Side-chain preferences of a minibinder against a Rhizobium Sce7726 family protein

The target was a Sce7726 family protein from Rhizobium, and the sequence used may represent only one domain of it. The site was a largely helical surface, bordered by loops and short stretches of strand, that presented both hydrophobic and polar side chains.

Target sequence: MTLTNDPIIRKVIRQRLATTHDGQDAVIVDELRVGRGSARIDVAVVNGLIDGFEIKSDKDTLERLERQAMLYGEIADRMTLVVGERHLDEAVQLIPDWWSVILARPHGESCRLRSLRKGHRNRSLSAWALVNMLERQELMTLLSIHSLQKGASRKIFSELADTATSGIKAKDIASFVKHVLKVRATFEVLHGRSAFARAAIICGPSSQGAGLL

Starting minibinder, 93 residues: MKEEYEELFEELFKEIQKLQKRYKRILKEMKKNGGDGPAIPKIVDEFFKRAYRIFIKALEKAGFNDEDFYKEIHKRAKKIRRSFVKKYEEFLK

Co-folded model of the target and the binder:
């Protein structure tokens, strides 16, 4: 193999993240929806933080990267670009400085990953963008927890979102969203696909042991 | 762990048991009638969608913004997933 592709990089990243987060209360999911589905983070770890990984293999284009970086920056506490060598120099110019960068190079039938830049935690999260990650019932639940449910059954989603962002601290919205994403990922792993293909990796101790590998 | 969480989790478990019994019957009936293998993953998905909504409704009833409560919710969700996947694997035998 002379050029990396998304499936190969994704497999290596998912395996590394499963090892890194072994024993932690975390979920590792594919295709985390952002902006009500207008973009999707390729791989995300949810473990008190939303830690996103965007893959740009040698065979990918960079057409959407700048827009993706803007949308992901509204909800992700950390972002990592995992990039093939063909795109390294250009892709680094399109992402914010707070993103980490990992180089992916072909290695036999797989790839090797090398950390080139360590980013830092994002300080610019949007309460509105975080609320828009919720389904209506989840948003109704958030409002109820904060005693803001009066008249909510008659409101459209955007009105519910306004109520939440006006009446709830951004920190509390972020915490709720992260917990909901973990529970949703635990159940959604089977939704719409083969029961065991592309299953989310559910990390951490269980009463029966995690033995997922 | 607070006592009010225990009562809520008992209620949650009871609702999940009812749901599991219902879907166990559906899977048995499908197998008895020469059930189609492709339909089984869809039934498993339906179970998990309904289980998820029971969990979200429990959060609404609790009215808590408490990290220990959320951790326990996620712990219970992992147990339910594991239990049902095990039943699904047994069904495929």
């Amino acid at each position: 193999m002379t050029l990396t592709n998304d499936p190969i990089i994704r497999k290596v990243i998912r395996q590394r993240l499963a090892t890194t987060h072994d024993g932690q209360d975390a979920v590792i999911v594919d295709e985390l929806r952002v902006g009500r589905g207008s973009a999707r983070i390729d791989v995300a770890v949810v473990n008190g933080l939303i830690d996103g990984f965007e893959i740009k293999s040698d065979k990918d284009t960079l057409e959407r990267l700048e827009r993706q970086a803007m949308l992901y920056g509204e909800i992700a506490d950390r972002m990592t670009l995992v990039v093939g060598e063909r795109h390294l120099d250009e892709a680094v110019q399109l992402i914010p400085d707070w993103w980490s960068v990992i180089l992916a190079r072909p290695h036999g039938e797989s790839c090797r990953l090398r950390s080139l830049r360590k980013g830092h935690r994002n300080r610019s999260l949007s309460a509105w963008a975080l609320v828009n990650m919720l389904e209506r019932q989840e948003l109704m639940t958030l409002l109820s927890i904060h005693s803001l449910q009066k008249g909510a059954s008659r409101k459209i989603f955007s009105e519910l979102a306004d109520t939440a962002t006006s009446g709830i601290k951004a920190k509390d919205i972020a915490s709720f969203v992260k917990h909901v994403l973990k529970v949703r990922a635990t159940f959604e792993v089977l939704h719409g696909r083969s029961a065991f293909a592309r299953a989310a990796i559910i990390c951490g101790p269980s009463s029966q042991g995690a033995g997922l590998l | 762990m607070k006592e009010e969480y225990e009562e809520l989790f008992e209620e949650l478990f009871k609702e999940i048991q009812k749901l599991q019994k219902r879907y166990k019957r559906i899977l048995k009936e499908m197998k008895k009638n020469g059930g189609d293998g492709p339909a089984i993953p869809k039934i498993v998905d339906e179970f998990f969608k309904r289980a998820y909504r029971i969990f979200i409704k429990a959060l609404e009833k609790a009215g808590f913004n408490d990290e220990d409560f959320y951790k326990e919710i996620h712990k219970r969700a992992k147990k339910i997933r594991r239990s049902f996947v095990k039943k699904y694997e047994e069904f495929l035998k």

The binder met the site mainly through its second and third helices. Each candidate was made from the best design so far, called the baseline, and compared with it. All structures and effects on binding described here were computed, not measured.

The first candidate, D45Y, replaced a second-helix aspartate that lay against target His191. When it was put into the binder, predicted affinity fell steeply. No reliable bound arrangement emerged, so the cause can only be inferred: a large aromatic ring may not have fitted beside this target loop.

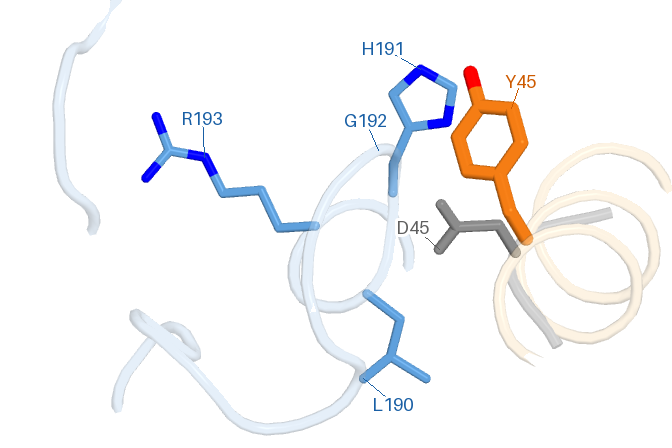
D45Y laid onto the earlier design's pose near target Leu190, His191, Gly192 and Arg193, with the old side chain gray, the new one orange and target residues blue. Dashes in these pictures mark polar contacts in a single prediction; the text counts only contacts that most of the models share.

A77L enlarged a third-helix alanine that rested on target Phe187. For this candidate, predicted binding was far lower, and the binder could not be placed with confidence. Alanine lets a helix approach an aromatic ring closely, and leucine may have held the surfaces apart.

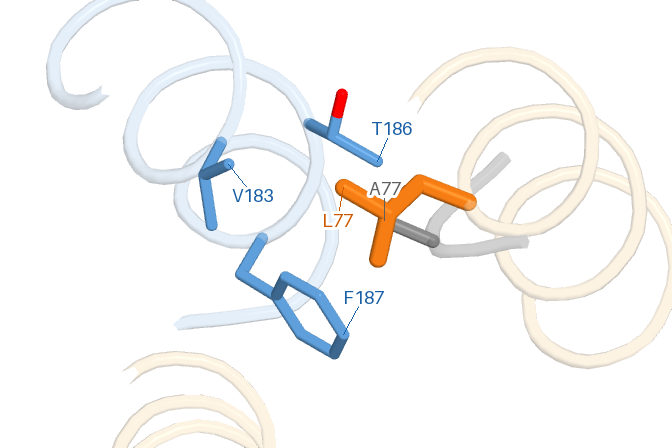
A77L with target Val183, Thr186 and Phe187.

E60L removed a second-helix glutamate that touched target Thr141 and Ser144. The mutation appeared strongly detrimental to predicted binding, and left the pose uncertain. Both target residues carry hydroxyl groups, which plausibly suited a polar neighbor better than a hydrocarbon.

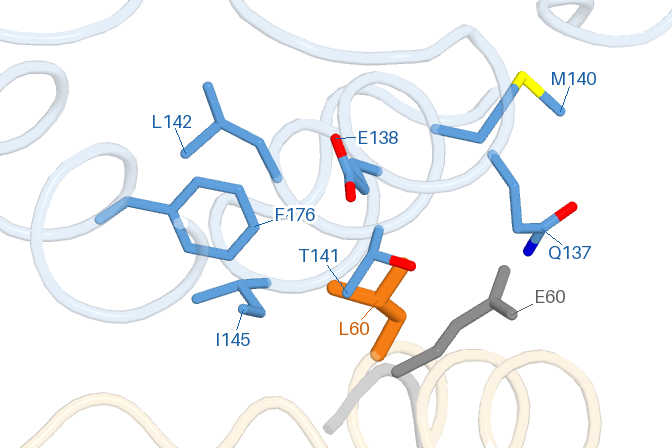
E60L laid onto the earlier design's pose, near target Glu138, Thr141 and Ile145.

D45E/Y70K lengthened the acid beside target His191 and replaced a third-helix tyrosine that leaned on target His179. With the pair in the binder, predicted affinity dropped sharply. There was no dependable complex to inspect, and the loss could not be assigned to either mutation.

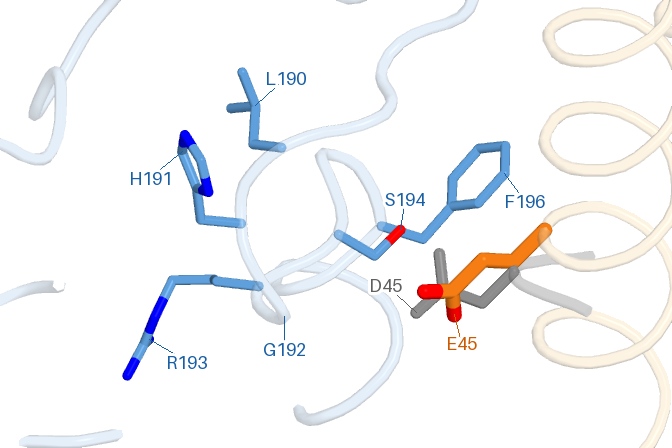
D45E with the target loop, including His191, Ser194 and Phe196.

A51M/E67N changed a second-helix alanine touching target Phe187 and a third-helix glutamate that hydrogen-bonded to target Ser175 and His179. Predicted binding was much lower, with no convincing pose. Methionine may have crowded the ring, or the shorter asparagine may have fallen short of its partners.

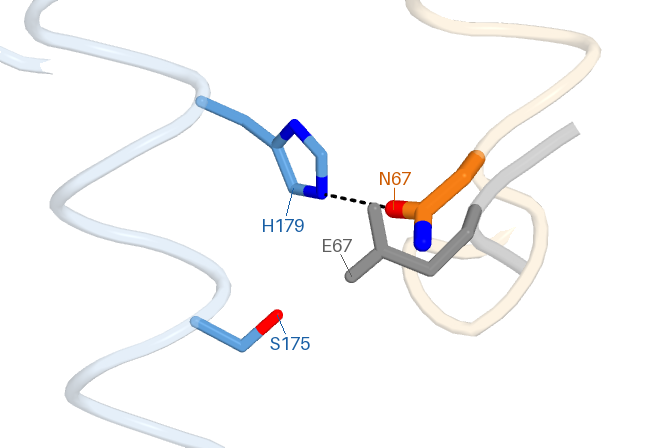
E67N with target Ser175 and His179.

F55Y added a hydroxyl to a second-helix phenylalanine that sat against target Phe187. It appeared severely detrimental to modelled binding, and the binder's position was again unresolved. The hydroxyl extends a rigid ring, and may have found neither room nor a hydrogen-bonding partner.

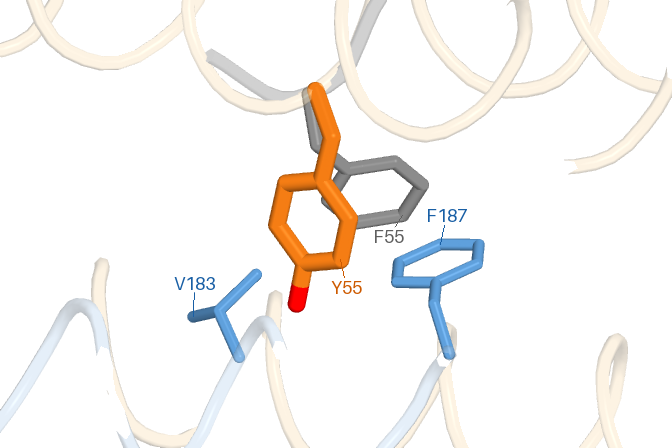
F55Y with target Val183 and Phe187.

R81M replaced a third-helix arginine that lay across target Thr186, Val189 and Ile202. When methionine was introduced, predicted affinity fell. The binder shifted, bringing Met81 onto target Phe187 and Leu190, while binder Phe48 and Ala51 lost Phe187. The new hydrophobic contacts apparently did not make up for those displaced.

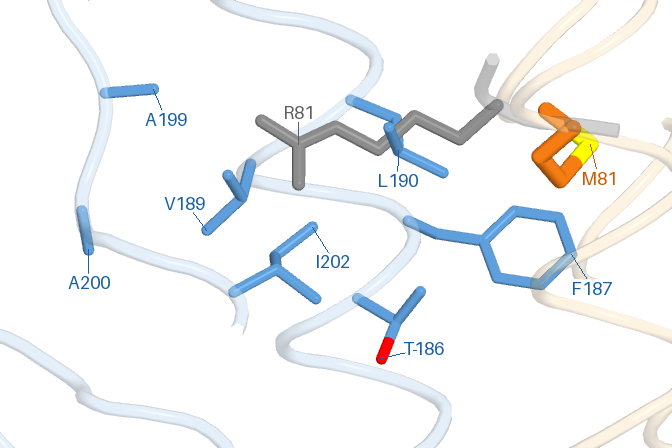
R81M with target Thr186, Phe187, Val189, Leu190 and Ile202.

D45E/E67T again altered the aspartate beside target His191, together with the glutamate bonded to target Ser175 and His179. For this pair, predicted binding was far lower and no trustworthy pose was found. Both candidates containing D45E had fared badly, but so had both that shortened binder Glu67, leaving the cause ambiguous. The starting design remained the baseline.

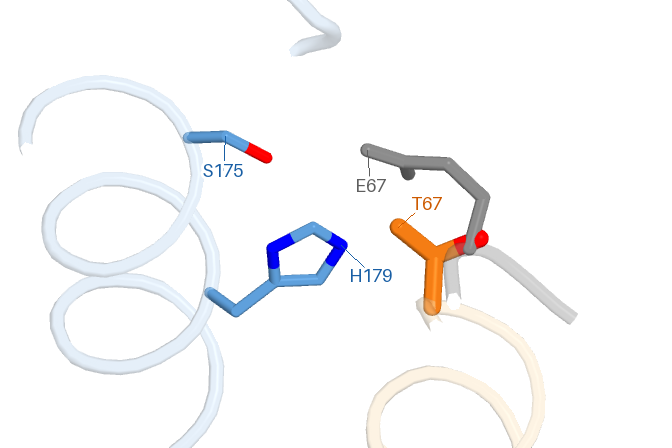
E67T with target Ser175 and His179.

I56L exchanged a second-helix isoleucine, in contact with target Thr141, for its isomer. The mutation appeared beneficial to predicted binding and was carried forward. Leu56 reached target Gln137 and Glu138, while Thr141 gained a contact from binder Leu59 and a hydrogen bond from binder Glu60. Leucine branches farther from the backbone, which may have let its neighbors settle against the target helix.

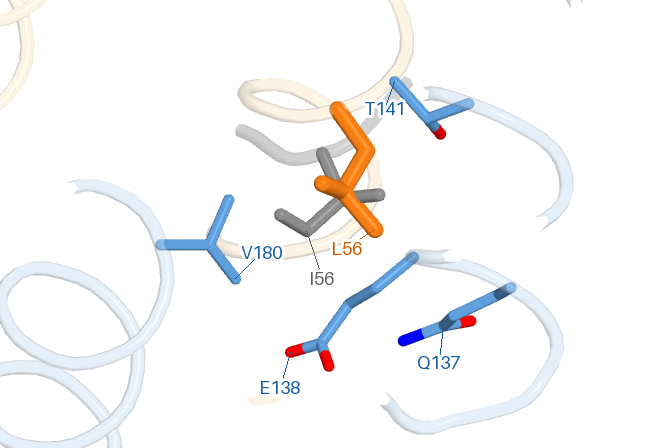
I56L with target Gln137, Glu138, Thr141 and Val180.

Y52W/I80M changed a second-helix tyrosine that hydrogen-bonded to target Glu138 and nestled against Val183, Arg184 and Phe187, along with a third-helix isoleucine that only grazed Phe187. With both in the binder, predicted affinity declined. Trp52 nevertheless kept the tyrosine's contacts and added target Val180, and Met80 packed against Phe187. The contacts did not explain the loss, but they showed that touching more of the target need not improve a design.

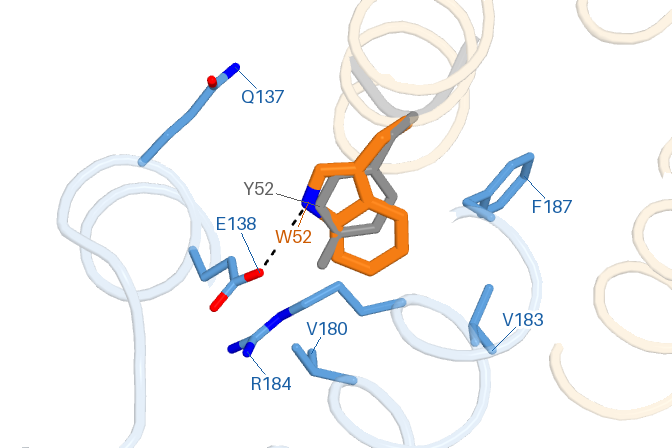
Y52W with target Glu138, Val180, Val183, Arg184 and Phe187.

N65L replaced an asparagine in the loop between the second and third helices, which had only brushed target Ile145, Asp172 and Ser175. For N65L, predicted binding was higher, and it joined I56L in the baseline. Leu65 packed against target Ile145, probably covering hydrophobic surface that an amide suited poorly. Elsewhere, binder Arg53 reached target Gln137 and binder Arg82 bonded to the backbone of target Ser206, although binder Leu59 and His74 lost some packing.

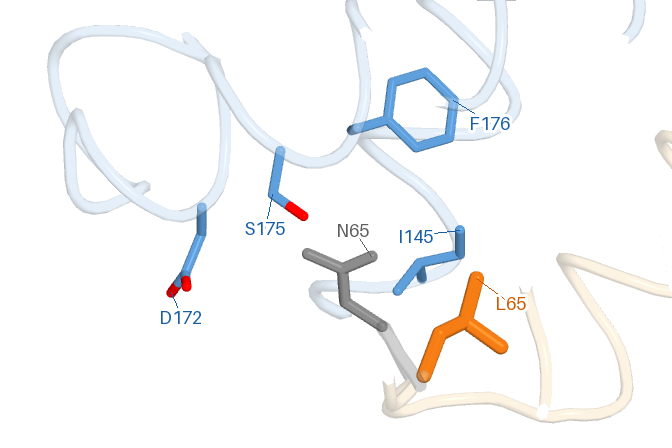
N65L with target Ile145, Asp172, Ser175 and Phe176.

F55M substituted a flexible side chain for the binder ring against target Phe187. It appeared inconsequential for predicted binding and was not retained. Met55 kept the Phe187 contact, suggesting that an aromatic ring was not required here and that methionine could adapt where tyrosine, in the starting design, had not.

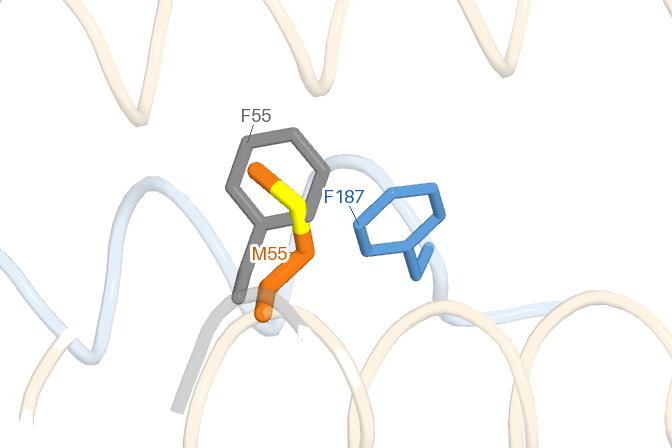
F55M with target Phe187.

F55H/Y70A replaced the same phenylalanine, still on target Phe187, and trimmed the tyrosine on target His179. When the pair was put into the binder, predicted affinity rose, and both mutations entered the baseline. The pose shifted, and His55 hydrogen-bonded to target His179 and touched Val183, while binder Glu67 lost its own bond to His179. Ala70 stayed in contact with that target histidine, binder Leu65 joined it, and binder Asp45 reached target Ser194. Removing the tyrosine ring may have opened room for the new hydrogen bond, but neither mutation was tested alone.

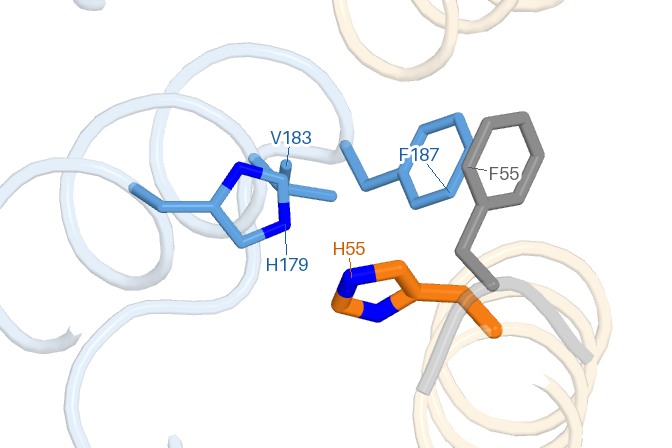
F55H with target His179, Val183 and Phe187.

A77P/R81K changed the alanine on target Phe187 and the arginine that, in this baseline, bonded to the backbone of target Thr186, lay against Ile202 and formed a salt bridge with Glu188. Predicted binding was much lower. The binder moved, Pro77 made no consistent target contact, and Lys81 touched only target Leu190. Proline probably distorted the third helix, and lysine lacks arginine's broad hydrogen-bonding group, so either could have contributed.

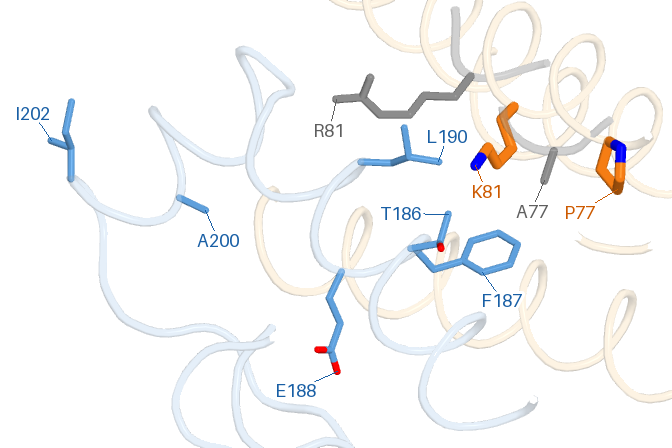
A77P/R81K with target Thr186, Phe187, Glu188, Leu190 and Ile202.

H55M/F64K removed the histidine bonded to target His179 and put a charge in place of a loop phenylalanine that scarcely reached target Ile145. The pair appeared highly detrimental to predicted binding. Met55 returned to target Phe187, Lys64 remained marginal, and the shifted binder lost the salt bridge between its Arg81 and target Glu188. Methionine had been tolerated at position 55 while Tyr70 was present, so the histidine bond may have mattered more beside Ala70, although Lys64 could also have been responsible.

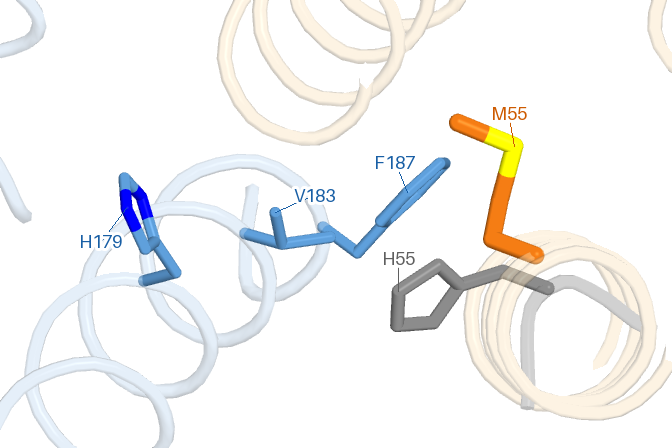
H55M with target His179, Val183 and Phe187.

R81I replaced, on its own, the arginine engaging target Thr186, Glu188 and Ile202. With isoleucine there, predicted affinity fell markedly. Like methionine before it, Ile81 settled on target Phe187 and Leu190 in a shifted pose, and binder Leu59 and Glu60 lost their hold on the distant target Thr141. Every replacement of Arg81 had come with a shift, suggesting that its reach and polar tip helped to position the whole binder.

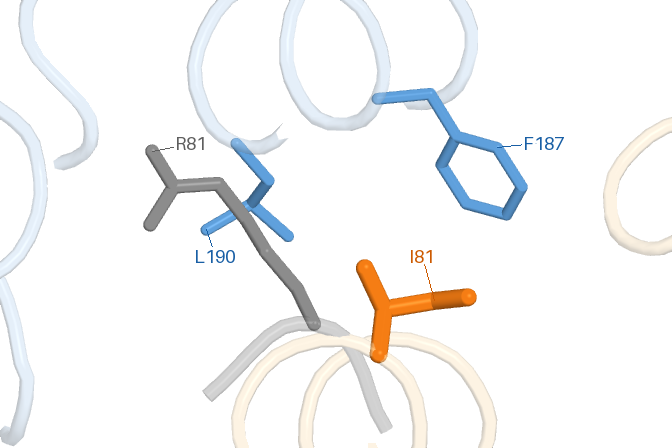
R81I with target Phe187 and Leu190, the old binder laid onto the new pose.

V44A/F64Y shortened a second-helix valine on target Phe196 and added a hydroxyl to the loop phenylalanine near target Ile145. For this candidate, predicted binding was steady, and the baseline was kept. Ala44 had no lasting target contact and Tyr64 stayed peripheral. The salt bridge from binder Arg81 to target Glu188 was lost, while binder Lys78 gained a bond to the backbone of target Cys203 and binder Tyr88 reached target Leu190. Such contacts appeared exchangeable, and that salt bridge alone was unlikely to explain the value of Arg81.

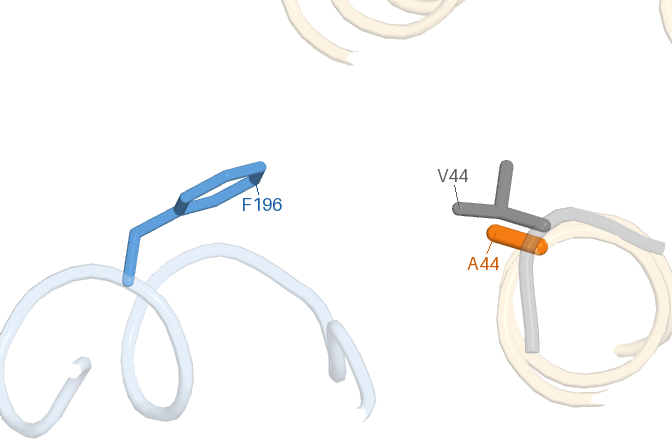
V44A with target Phe196.

The best design overall carried F55H/I56L/N65L/Y70A. It had a confidently modelled interface and was predicted to bind far better than the starting design.

Final sequence: MKEEYEELFEELFKEIQKLQKRYKRILKEMKKNGGDGPAIPKIVDEFFKRAYRIHLKALEKAGFLDEDFAKEIHKRAKKIRRSFVKKYEEFLK

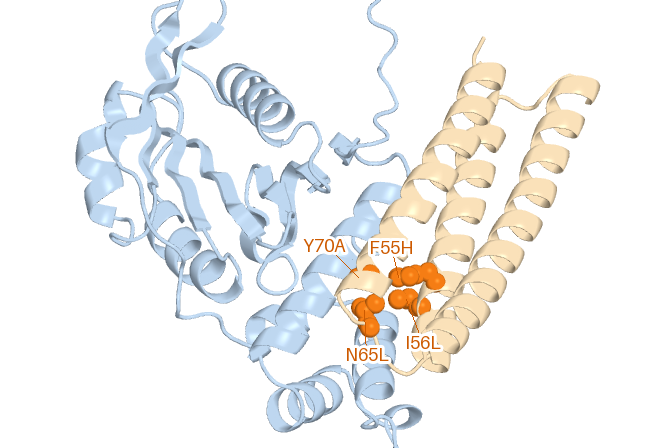
The final complex, with the target pale blue, the binder pale orange and the side chains that differ from the start as orange spheres.

The predictions favored a binder that enclosed target Phe187 closely, using Phe48, Tyr52 and Ile80 together with small alanines at 51 and 77. Around target His179, they favored the combination of a hydrogen-bonding histidine at binder position 55 and alanine at 70. Leucine was preferred at binder position 56, against target Gln137, Glu138 and Thr141, and at 65, which finally lay against target Phe176 and His179. Polar binder residues completed the interface: Asp45 at target Ser194 and Ala195, the Tyr52 hydroxyl at Glu138, Glu60 at Thr141, the unvaried His74 and Lys78 at Asp25, and Arg81 at Thr186 and Glu188.

The predictions argued against tyrosine at binder positions 45 and 55, leucine at 77, and hydrophobic replacements for Glu60 or Arg81. Enlarging Ala51, Asp45 to glutamate or Tyr52 to tryptophan, shortening Glu67, and placing proline at 77 or lysine at 64, 70 or 81 were also disfavored, though only in pairs. Overall, the modelled interface favored a close fit and well-placed polar groups over added bulk.